Edits to an antibody Fv against a Bacteroidota cyclase

The target was a cyclase from Bacteroidota, possibly a single domain of the protein.

Target sequence: MATTIINSHKVESFAKWKQGFDAGESMRAQVGIIIKGVYQSVDDENHITVISEVPNADITRAILTGPGMKANMEKSGIISEPEIKILNQAI

Starting Fv: VH: QVQLVQSGAEVKKPGASVKVSCKASGYNSNLAGINWVRQAPGQGLEWMGWIKPNNGKTNYAQKVQGRVTMTADTSTSTAYMDLRSLRSDDTAVYYCARPVLEFVGGGFVLTFVWGQGTTVTVSS VL: DIVMTQTPLSLSVTPGQPASISCKSSQSDDDDYLALYLYWYLQKPGQPPQLLIYEASNRYSGVPDRFSGSGSGTDFTLKISRVEAEDVGIYYCMQTLGLPLTFGQGTKVEIK

Backbone model:
Amino acid sequence: MATTIINSHKVESFAKWKQGFDAGESMRAQVGIIIKGVYQSVDDENHITVISEVPNADITRAILTGPGMKANMEKSGIISEPEIKILNQAI
Amino acid sequence: QVQLVQSGAEVKKPGASVKVSCKASGYNSNLAGINWVRQAPGQGLEWMGWIKPNNGKTNYAQKVQGRVTMTADTSTSTAYMDLRSLRSDDTAVYYCARPVLEFVGGGFVLTFVWGQGTTVTVSS
Amino acid sequence: DIVMTQTPLSLSVTPGQPASISCKSSQSDDDDYLALYLYWYLQKPGQPPQLLIYEASNRYSGVPDRFSGSGSGTDFTLKISRVEAEDVGIYYCMQTLGLPLTFGQGTKVEIK
């Protein structure tokens, strides 16, 4: 039913990234995006992975490339290309 | 495309209740919130609250807390707003609205779809 | 609650002349995130609000280029470079950064 997204990226700092992440919570709740977890790499606390559920796979592919996303990434201190997996649950 | 169709106009006396419906067509997700916004004659827009259909979670504006119940029936894609103990200052057009992701200009944009509005008149 | 304050509350504009509407918030983030959640709507008589601008400065599909939005922090502006008869109505800013969702008081634009 819902689509699972795993996305990872490097950030300038976790604290700066978290400010932008927290600013988005109200809108995520409105559109039905559920955060399943936020993780830091054991080797690099500024290598962030987010697992989320989203309402639609086709729309999800475009969210991360939309006009507001690039500005949000820059403001949040994201310094690498995101690594994104868009997944259906198999089991 | 998502469309929101609301129930028809209502005339009520003070102390009565009104239940406005909002049916989504072309919509198959039950994760997004349904917002209710009202507008008294000659006044601005006032958010009343929202409901998340998949779990029934609600958040109500303080002004209507205790008098409003928002519900949703995911099997019929219909949200409801029940306002009790009506007063003359509840006279308004009541809108449902929900966020949607729309594809425009080569990317997705977060917008809101609004119902056509339901006029509720409370008069003696 | 985030309070959105619009000025002026009413504008009477000669056709073909510019109009400018200000929207100020009571709160801002240190990193200026409000702009990403700032919308402008036009409500024509008897109609629900219709979207003009999203993310403070991006025109929605089909909106004429005489409409432009700008601003950052707590201060936002909607401009109409040449007001036309079809632009008459009430303009609202709205924020979705926080709950409750809040609107400015509205700015009525009319032709004189």

The site initially centred on a helical stretch from Gln19 to Val31, flanked by Pro55, Ile59, Ala62, Ile63, Gly68, Asn72 and Lys75. Antibody residues are marked HC (heavy chain) or LC (light chain) and numbered sequentially along each chain; unmarked residues are the target's. All structures and changes in binding were computed, and none was checked by experiment.

1. LC Tyr33Phe altered a CDR-L1 residue that lay against Gln19, Gly20, Ala23 and Lys75 and hydrogen-bonded to the Gly20 and Lys75 backbones. The edit was predicted to be neutral and was not kept. Phenylalanine lost the hydrogen bonds but held the packing and added Ser76, suggesting that the hydroxyl was dispensable.

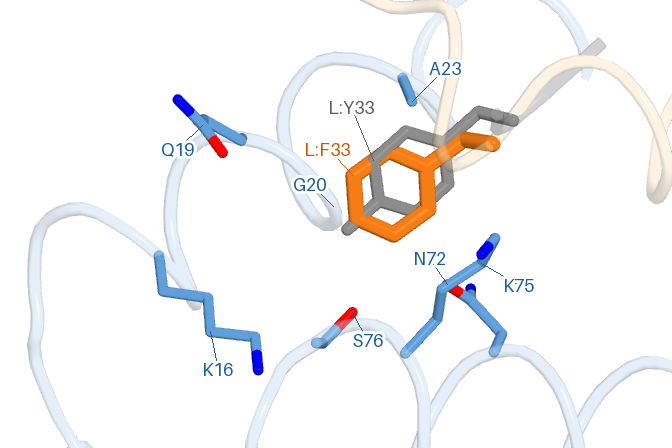
LC Tyr33Phe near Gln19, Gly20, Ala23 and Lys75, with the old side chain gray, the new one orange and target residues blue. In every panel, a dashed line is a polar contact in that particular model; the text counts only contacts that most of the models share.

2. LC Tyr37Ile, LC Tyr54Leu and LC Leu99Ile came together. The first position rested on Ala23 and Met27, the second grazed Pro67, and the third brushed Ser26 and Gln30. Predicted affinity fell. The variant could not be placed reliably, so losing the ring over Met27 was only a plausible cause.

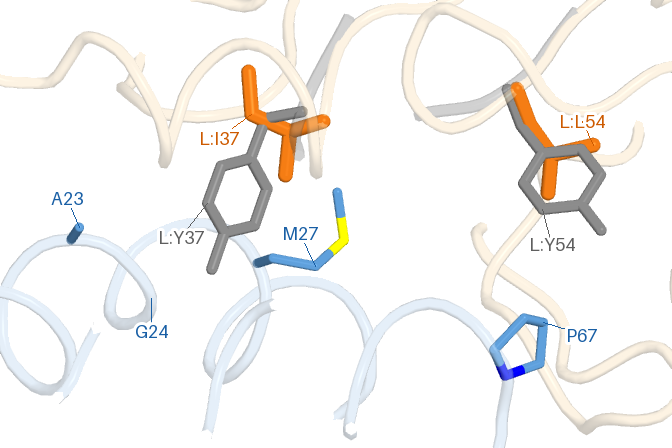
LC Tyr37Ile and LC Tyr54Leu, laid onto the earlier pose, with Ala23, Met27 and Pro67.

3. HC Trp50Gln, HC Pro99His and LC Asp31Tyr replaced, respectively, a ring on Ala29, a proline against Gln30 and Val31, and an acid just reaching Gln19 and Lys75. The combination was predicted to be deleterious. No dependable binding mode emerged, though polar replacements may have suited the two HC packing sites poorly.

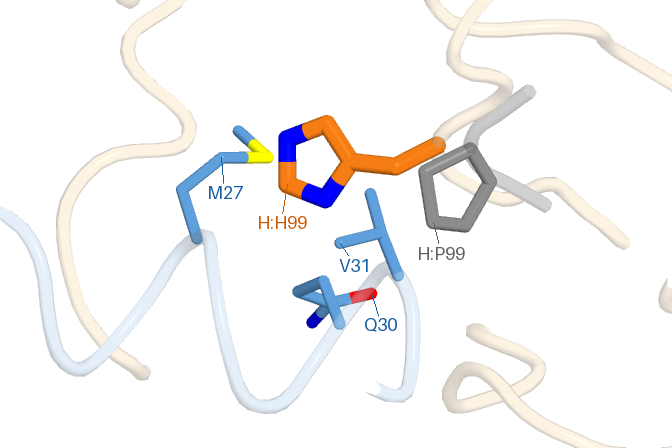
HC Pro99His, laid onto the earlier pose, beside Met27, Gln30 and Val31.

4. HC Gly33Ala and HC Leu101Ala accompanied LC Tyr33Phe, whose tyrosine still lay along Gln19, Gly20, Ala23 and Lys75. The glycine had a backbone hydrogen bond to Gln30, and the leucine touched Ile59 and Ile63. Predicted affinity rose, and this variant became the working design. HC Ala33 kept the bond and added packing on Gln30, HC Ala101 met Asp58 and Ile59, and LC Phe33 packed without hydrogen bonds. Since the LC edit had been neutral alone, one or both alanines probably contributed.

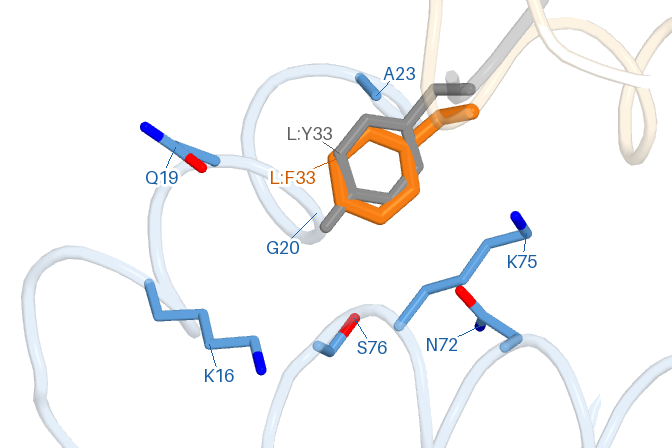
LC Tyr33Phe among Gln19, Gly20, Ala23 and Lys75.

5. HC Phe108Tyr changed a ring lying on Asp58, Arg61 and Ala62, while LC Gly98Phe added bulk at a marginal contact with Ser26. The pair was predicted to be damaging. Both new residues kept the old partners, and HC Tyr27 reached Asn56, so the contacts did not explain the loss.

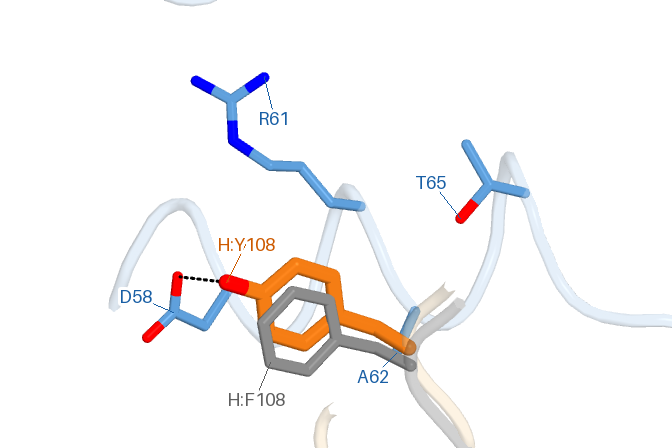
HC Phe108Tyr beside Asp58, Arg61 and Ala62.

6. HC Leu110Phe enlarged a residue touching Met27, Val31 and Ala62, and LC Glu55Asp shortened one hydrogen-bonded to the Gly68 backbone. Together they were predicted to be beneficial, and both were carried forward. The pose shifted: HC Phe110 lay against Met27, Arg28, Val31 and Ile33, and LC Asp55 made a backbone-mediated hydrogen bond with Lys75. HC Phe103 gained Ile5, Asn7 and Ile84, while HC Ala101 left Ile59, and LC Asp32 and LC Phe33 left Lys75. Broader hydrophobic packing by CDR-H3 may have outweighed those losses, but neither edit was isolated.

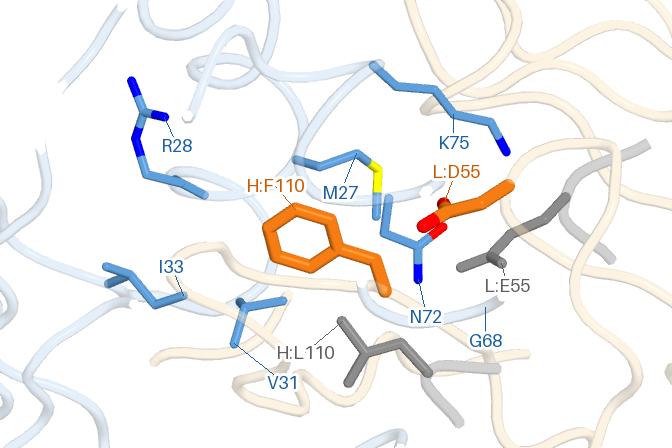
HC Leu110Phe and LC Glu55Asp with Met27, Val31, Ile33, Gly68 and Lys75.

7. HC Tyr27Phe took the hydroxyl from a CDR-H1 ring touching Ala57. It was predicted to be tolerated, and the working design stood. The phenylalanine made no consistent contact, implying that this edge contributed little.

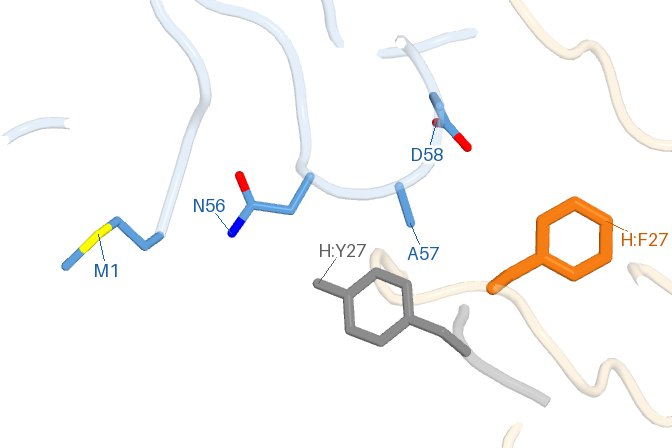
HC Tyr27Phe near Asn56, Ala57 and Asp58.

8. HC Leu31Ile moved the branch point of a side chain resting on Pro55. This was predicted to be advantageous and joined the working design. Isoleucine still met Pro55, and HC Tyr27 gained Asn56. The more constrained, beta-branched residue may have settled CDR-H1 against the target's loop.

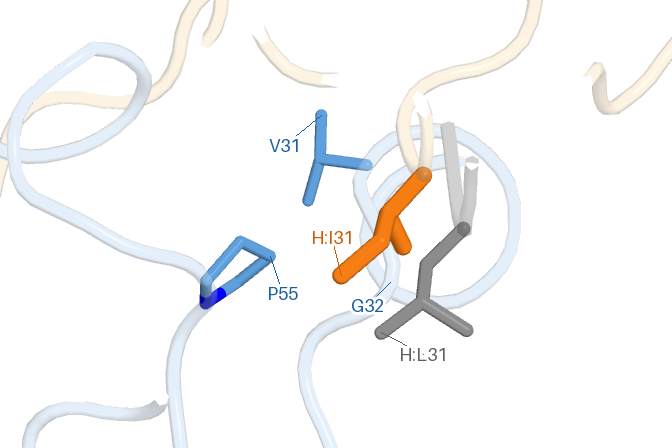
HC Leu31Ile beside Val31, Gly32 and Pro55.

9. HC Lys52Arg, HC Phe108Trp and LC Gly98Lys were combined. The original lysine hydrogen-bonded to the Ala29 backbone, the phenylalanine now sat against Ile5, Ile33, Ser52 and Val54, and the glycine had no stable partner. Predicted affinity fell sharply. Arginine kept the bond, tryptophan traded Ser52 for Ile59, and the new lysine found no partner. These small differences did not account for so large a drop.

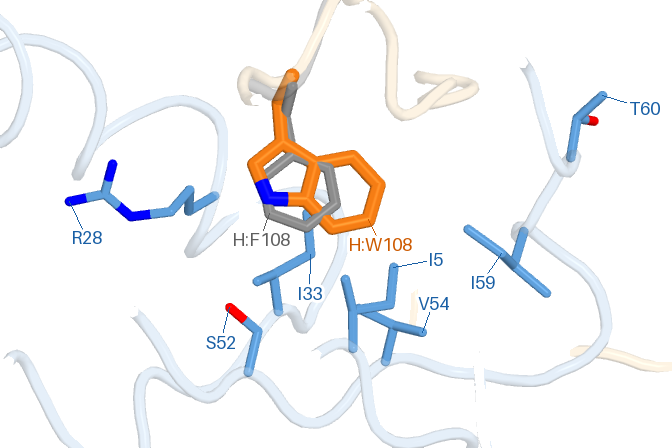
HC Phe108Trp with Ile5, Ile33, Ser52, Val54 and Ile59.

10. HC Phe108Trp alone enlarged the ring on Ile5, Ile33, Ser52 and Val54. It was predicted to be deleterious, though less so than variant 9. Tryptophan lost Ser52 and gained nothing, suggesting that the larger indole fitted this patch less well.

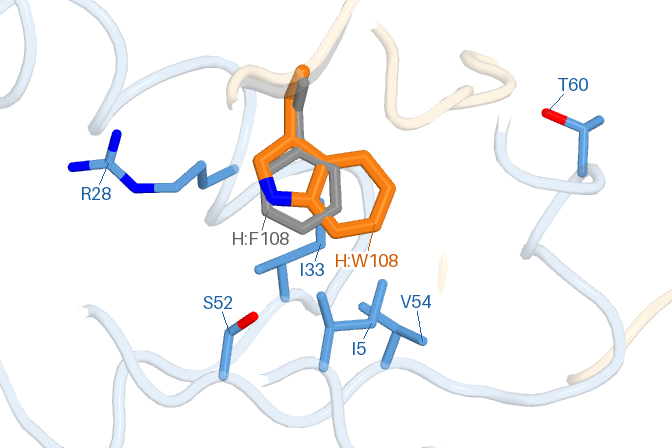
HC Phe108Trp against Ile5, Ile33, Ser52 and Val54.

11. HC Phe108Trp, at that same patch, was paired with LC Thr96Asn, where threonine touched Met27. The result was predicted to be severely damaging. Asparagine hydrogen-bonded to Gln30 instead, and tryptophan moved to Asp58, Arg61 and Ala62. The HC Arg98 salt bridge to Asp58 disappeared, as did the hold of HC Phe103 and HC Val104 on Ile63. Comparison with variant 10 suggested that asparagine deepened the loss.

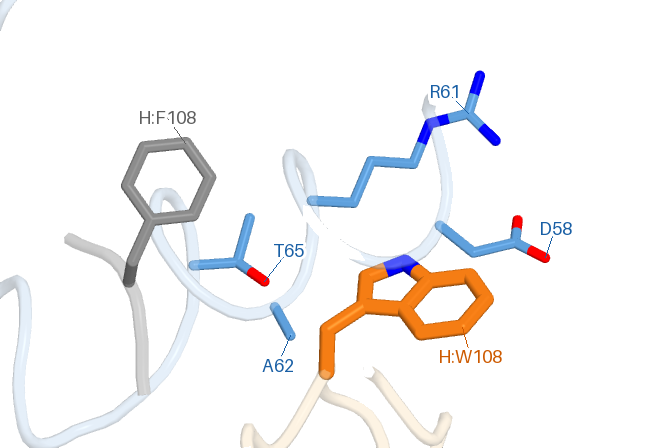
HC Phe108Trp, with the old binder laid onto the new pose, near Asp58, Arg61 and Ala62.

12. HC Phe110Tyr added a hydroxyl to the ring contacting Met27, Arg28, Val31 and Ile33. Predicted affinity held level, and phenylalanine stayed. Tyrosine lost Arg28 but retained the hydrophobic partners, which probably mattered more.

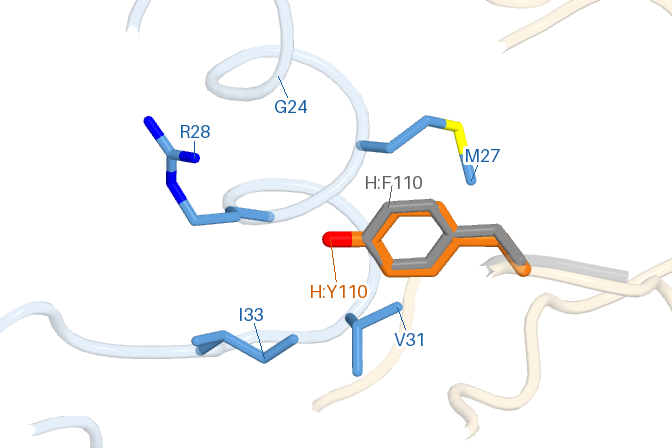
HC Phe110Tyr among Met27, Arg28, Val31 and Ile33.

13. LC Leu99Glu and LC Pro100Arg put charges into CDR-L3, where leucine skimmed Ser26 and Gln30 and proline had no lasting contact. The pair was predicted to be neutral and was set aside. Glutamate lay against Ser26, and arginine stayed free. CDR-H3 gained contacts with Met27, Ile59 and Asn72, perhaps offsetting those lost at Ile63 and between HC Tyr27 and Asn56.

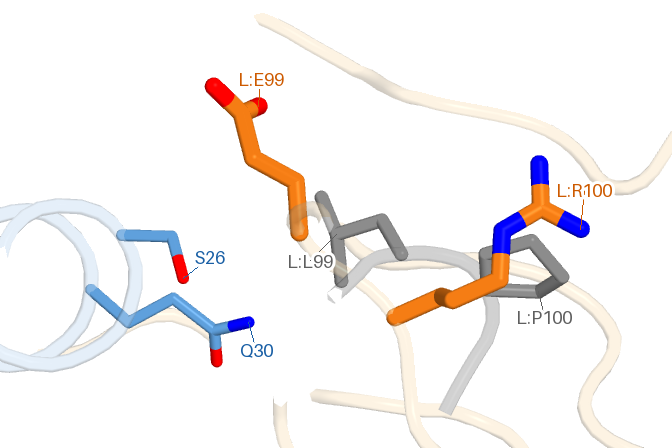
LC Leu99Glu and LC Pro100Arg near Ser26 and Gln30.

14. LC Gly98Lys and LC Pro100Arg replaced residues that made no regular contact. Here predicted affinity fell. Lysine only grazed Ser26, which LC Leu99 now touched, and arginine again stayed free. HC Tyr27 lost Ala57, and HC Ala101 lost Val31. The arginine's tolerance in variant 13 cast suspicion on the lysine, perhaps because the loop needed glycine's flexibility.

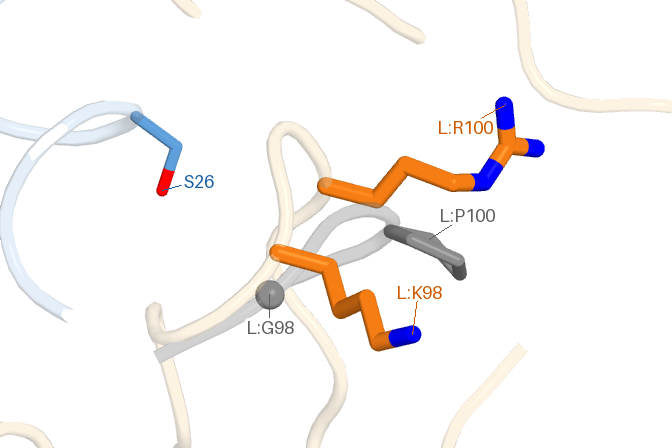
LC Gly98Lys and LC Pro100Arg with Ser26.

15. LC Thr96Asn, LC Leu97Met and LC Gly98Lys changed the threonine on Met27, the leucine on Ala23 and the unengaged glycine. The variant was predicted to be strongly deleterious. Local partners were unchanged, but HC Ala101 lost Val31, HC Phe103 its backbone bond to Ile63, and HC Val104 Met69. Altering CDR-L3 may have unsettled the neighbouring CDR-H3.

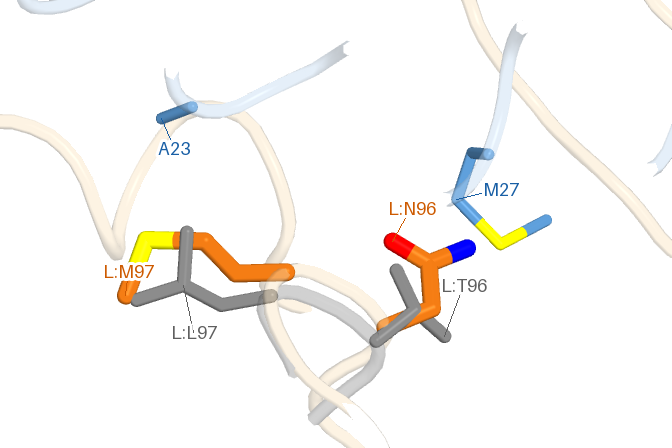
LC Leu97Met and LC Thr96Asn beside Ala23 and Met27.

16. HC Lys52Arg, HC Val109Ile and LC Gly98Lys altered the lysine bonded to the Ala29 backbone, a valine just reaching Asn72, and the same glycine. They were predicted to be damaging. Unchanged contacts offered no explanation, although every variant replacing LC Gly98 had fared worse.

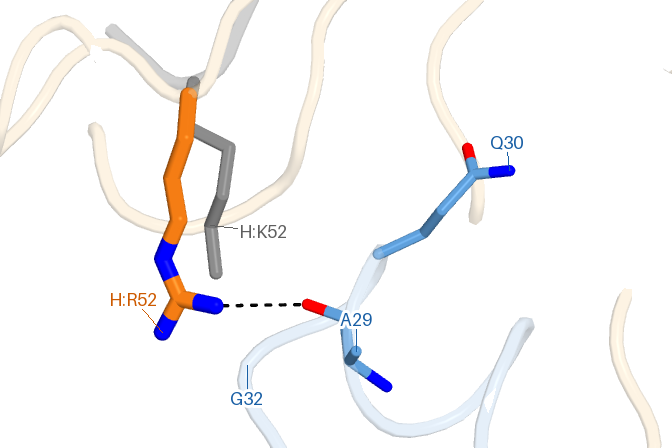
HC Lys52Arg near Ala29, Gln30 and Gly32.

17. HC Ala101Phe put a ring where a methyl group touched Val31. Predicted affinity fell steeply. Phenylalanine added Ile59 and Ile63, but the pose shifted, breaking the HC Arg98 salt bridge to Asp58 and pulling HC Tyr27 off Asn56 and Ala57. New contacts with Ala62, Gln30 and Lys75 did not compensate. The position probably had little room, consistent with the leucine-to-alanine edit in variant 4.

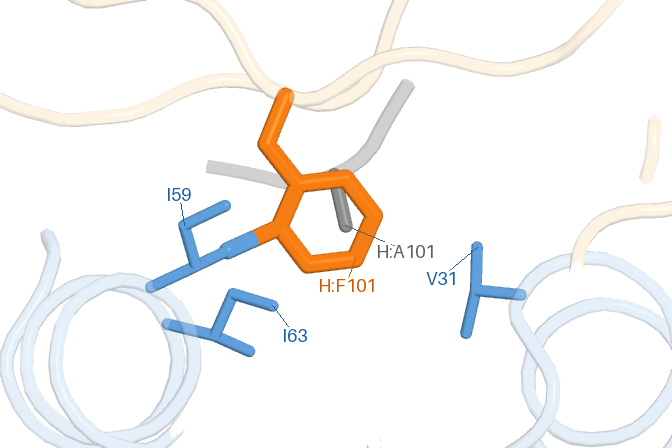
HC Ala101Phe, with the old binder laid onto the new pose, beside Val31, Ile59 and Ile63.

The best design was variant 8, carrying HC Leu31Ile, HC Gly33Ala, HC Leu101Ala, HC Leu110Phe, LC Tyr33Phe and LC Glu55Asp. It was predicted to bind far better than the start, with moderate confidence in the modelled interface.

Final Fv: VH: QVQLVQSGAEVKKPGASVKVSCKASGYNSNIAAINWVRQAPGQGLEWMGWIKPNNGKTNYAQKVQGRVTMTADTSTSTAYMDLRSLRSDDTAVYYCARPVAEFVGGGFVFTFVWGQGTTVTVSS VL: DIVMTQTPLSLSVTPGQPASISCKSSQSDDDDFLALYLYWYLQKPGQPPQLLIYDASNRYSGVPDRFSGSGSGTDFTLKISRVEAEDVGIYYCMQTLGLPLTFGQGTKVEIK

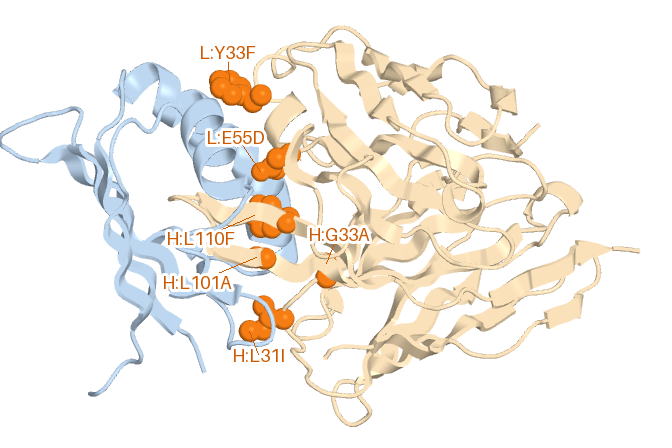
The final complex, with the target pale blue, the binder pale orange and side chains differing from the start as orange spheres.

The predictions favored a hydrophobic CDR-H3: phenylalanine or tyrosine at HC 110 over Met27, Val31 and Ile33, phenylalanine at HC 108 against Ile5, Ile33 and Val54, and a small alanine at HC 101. Around these, the best design placed HC Ile31 on Pro55, HC Ala33 on Gln30, and LC Phe33 and LC Tyr37 along the helix bearing Ala23. Its polar links included HC Arg98 to Asp58, the HC Phe103 backbone to Ile63, and LC Asp55 to Asn72 and Lys75, though their individual worth was untested.

The predictions disfavored tryptophan at HC 108 and phenylalanine at HC 101. They also favored leaving LC Thr96 and LC Gly98 alone, although both were changed only in combinations. Extra bulk appeared to help only where it left the surrounding contacts well seated.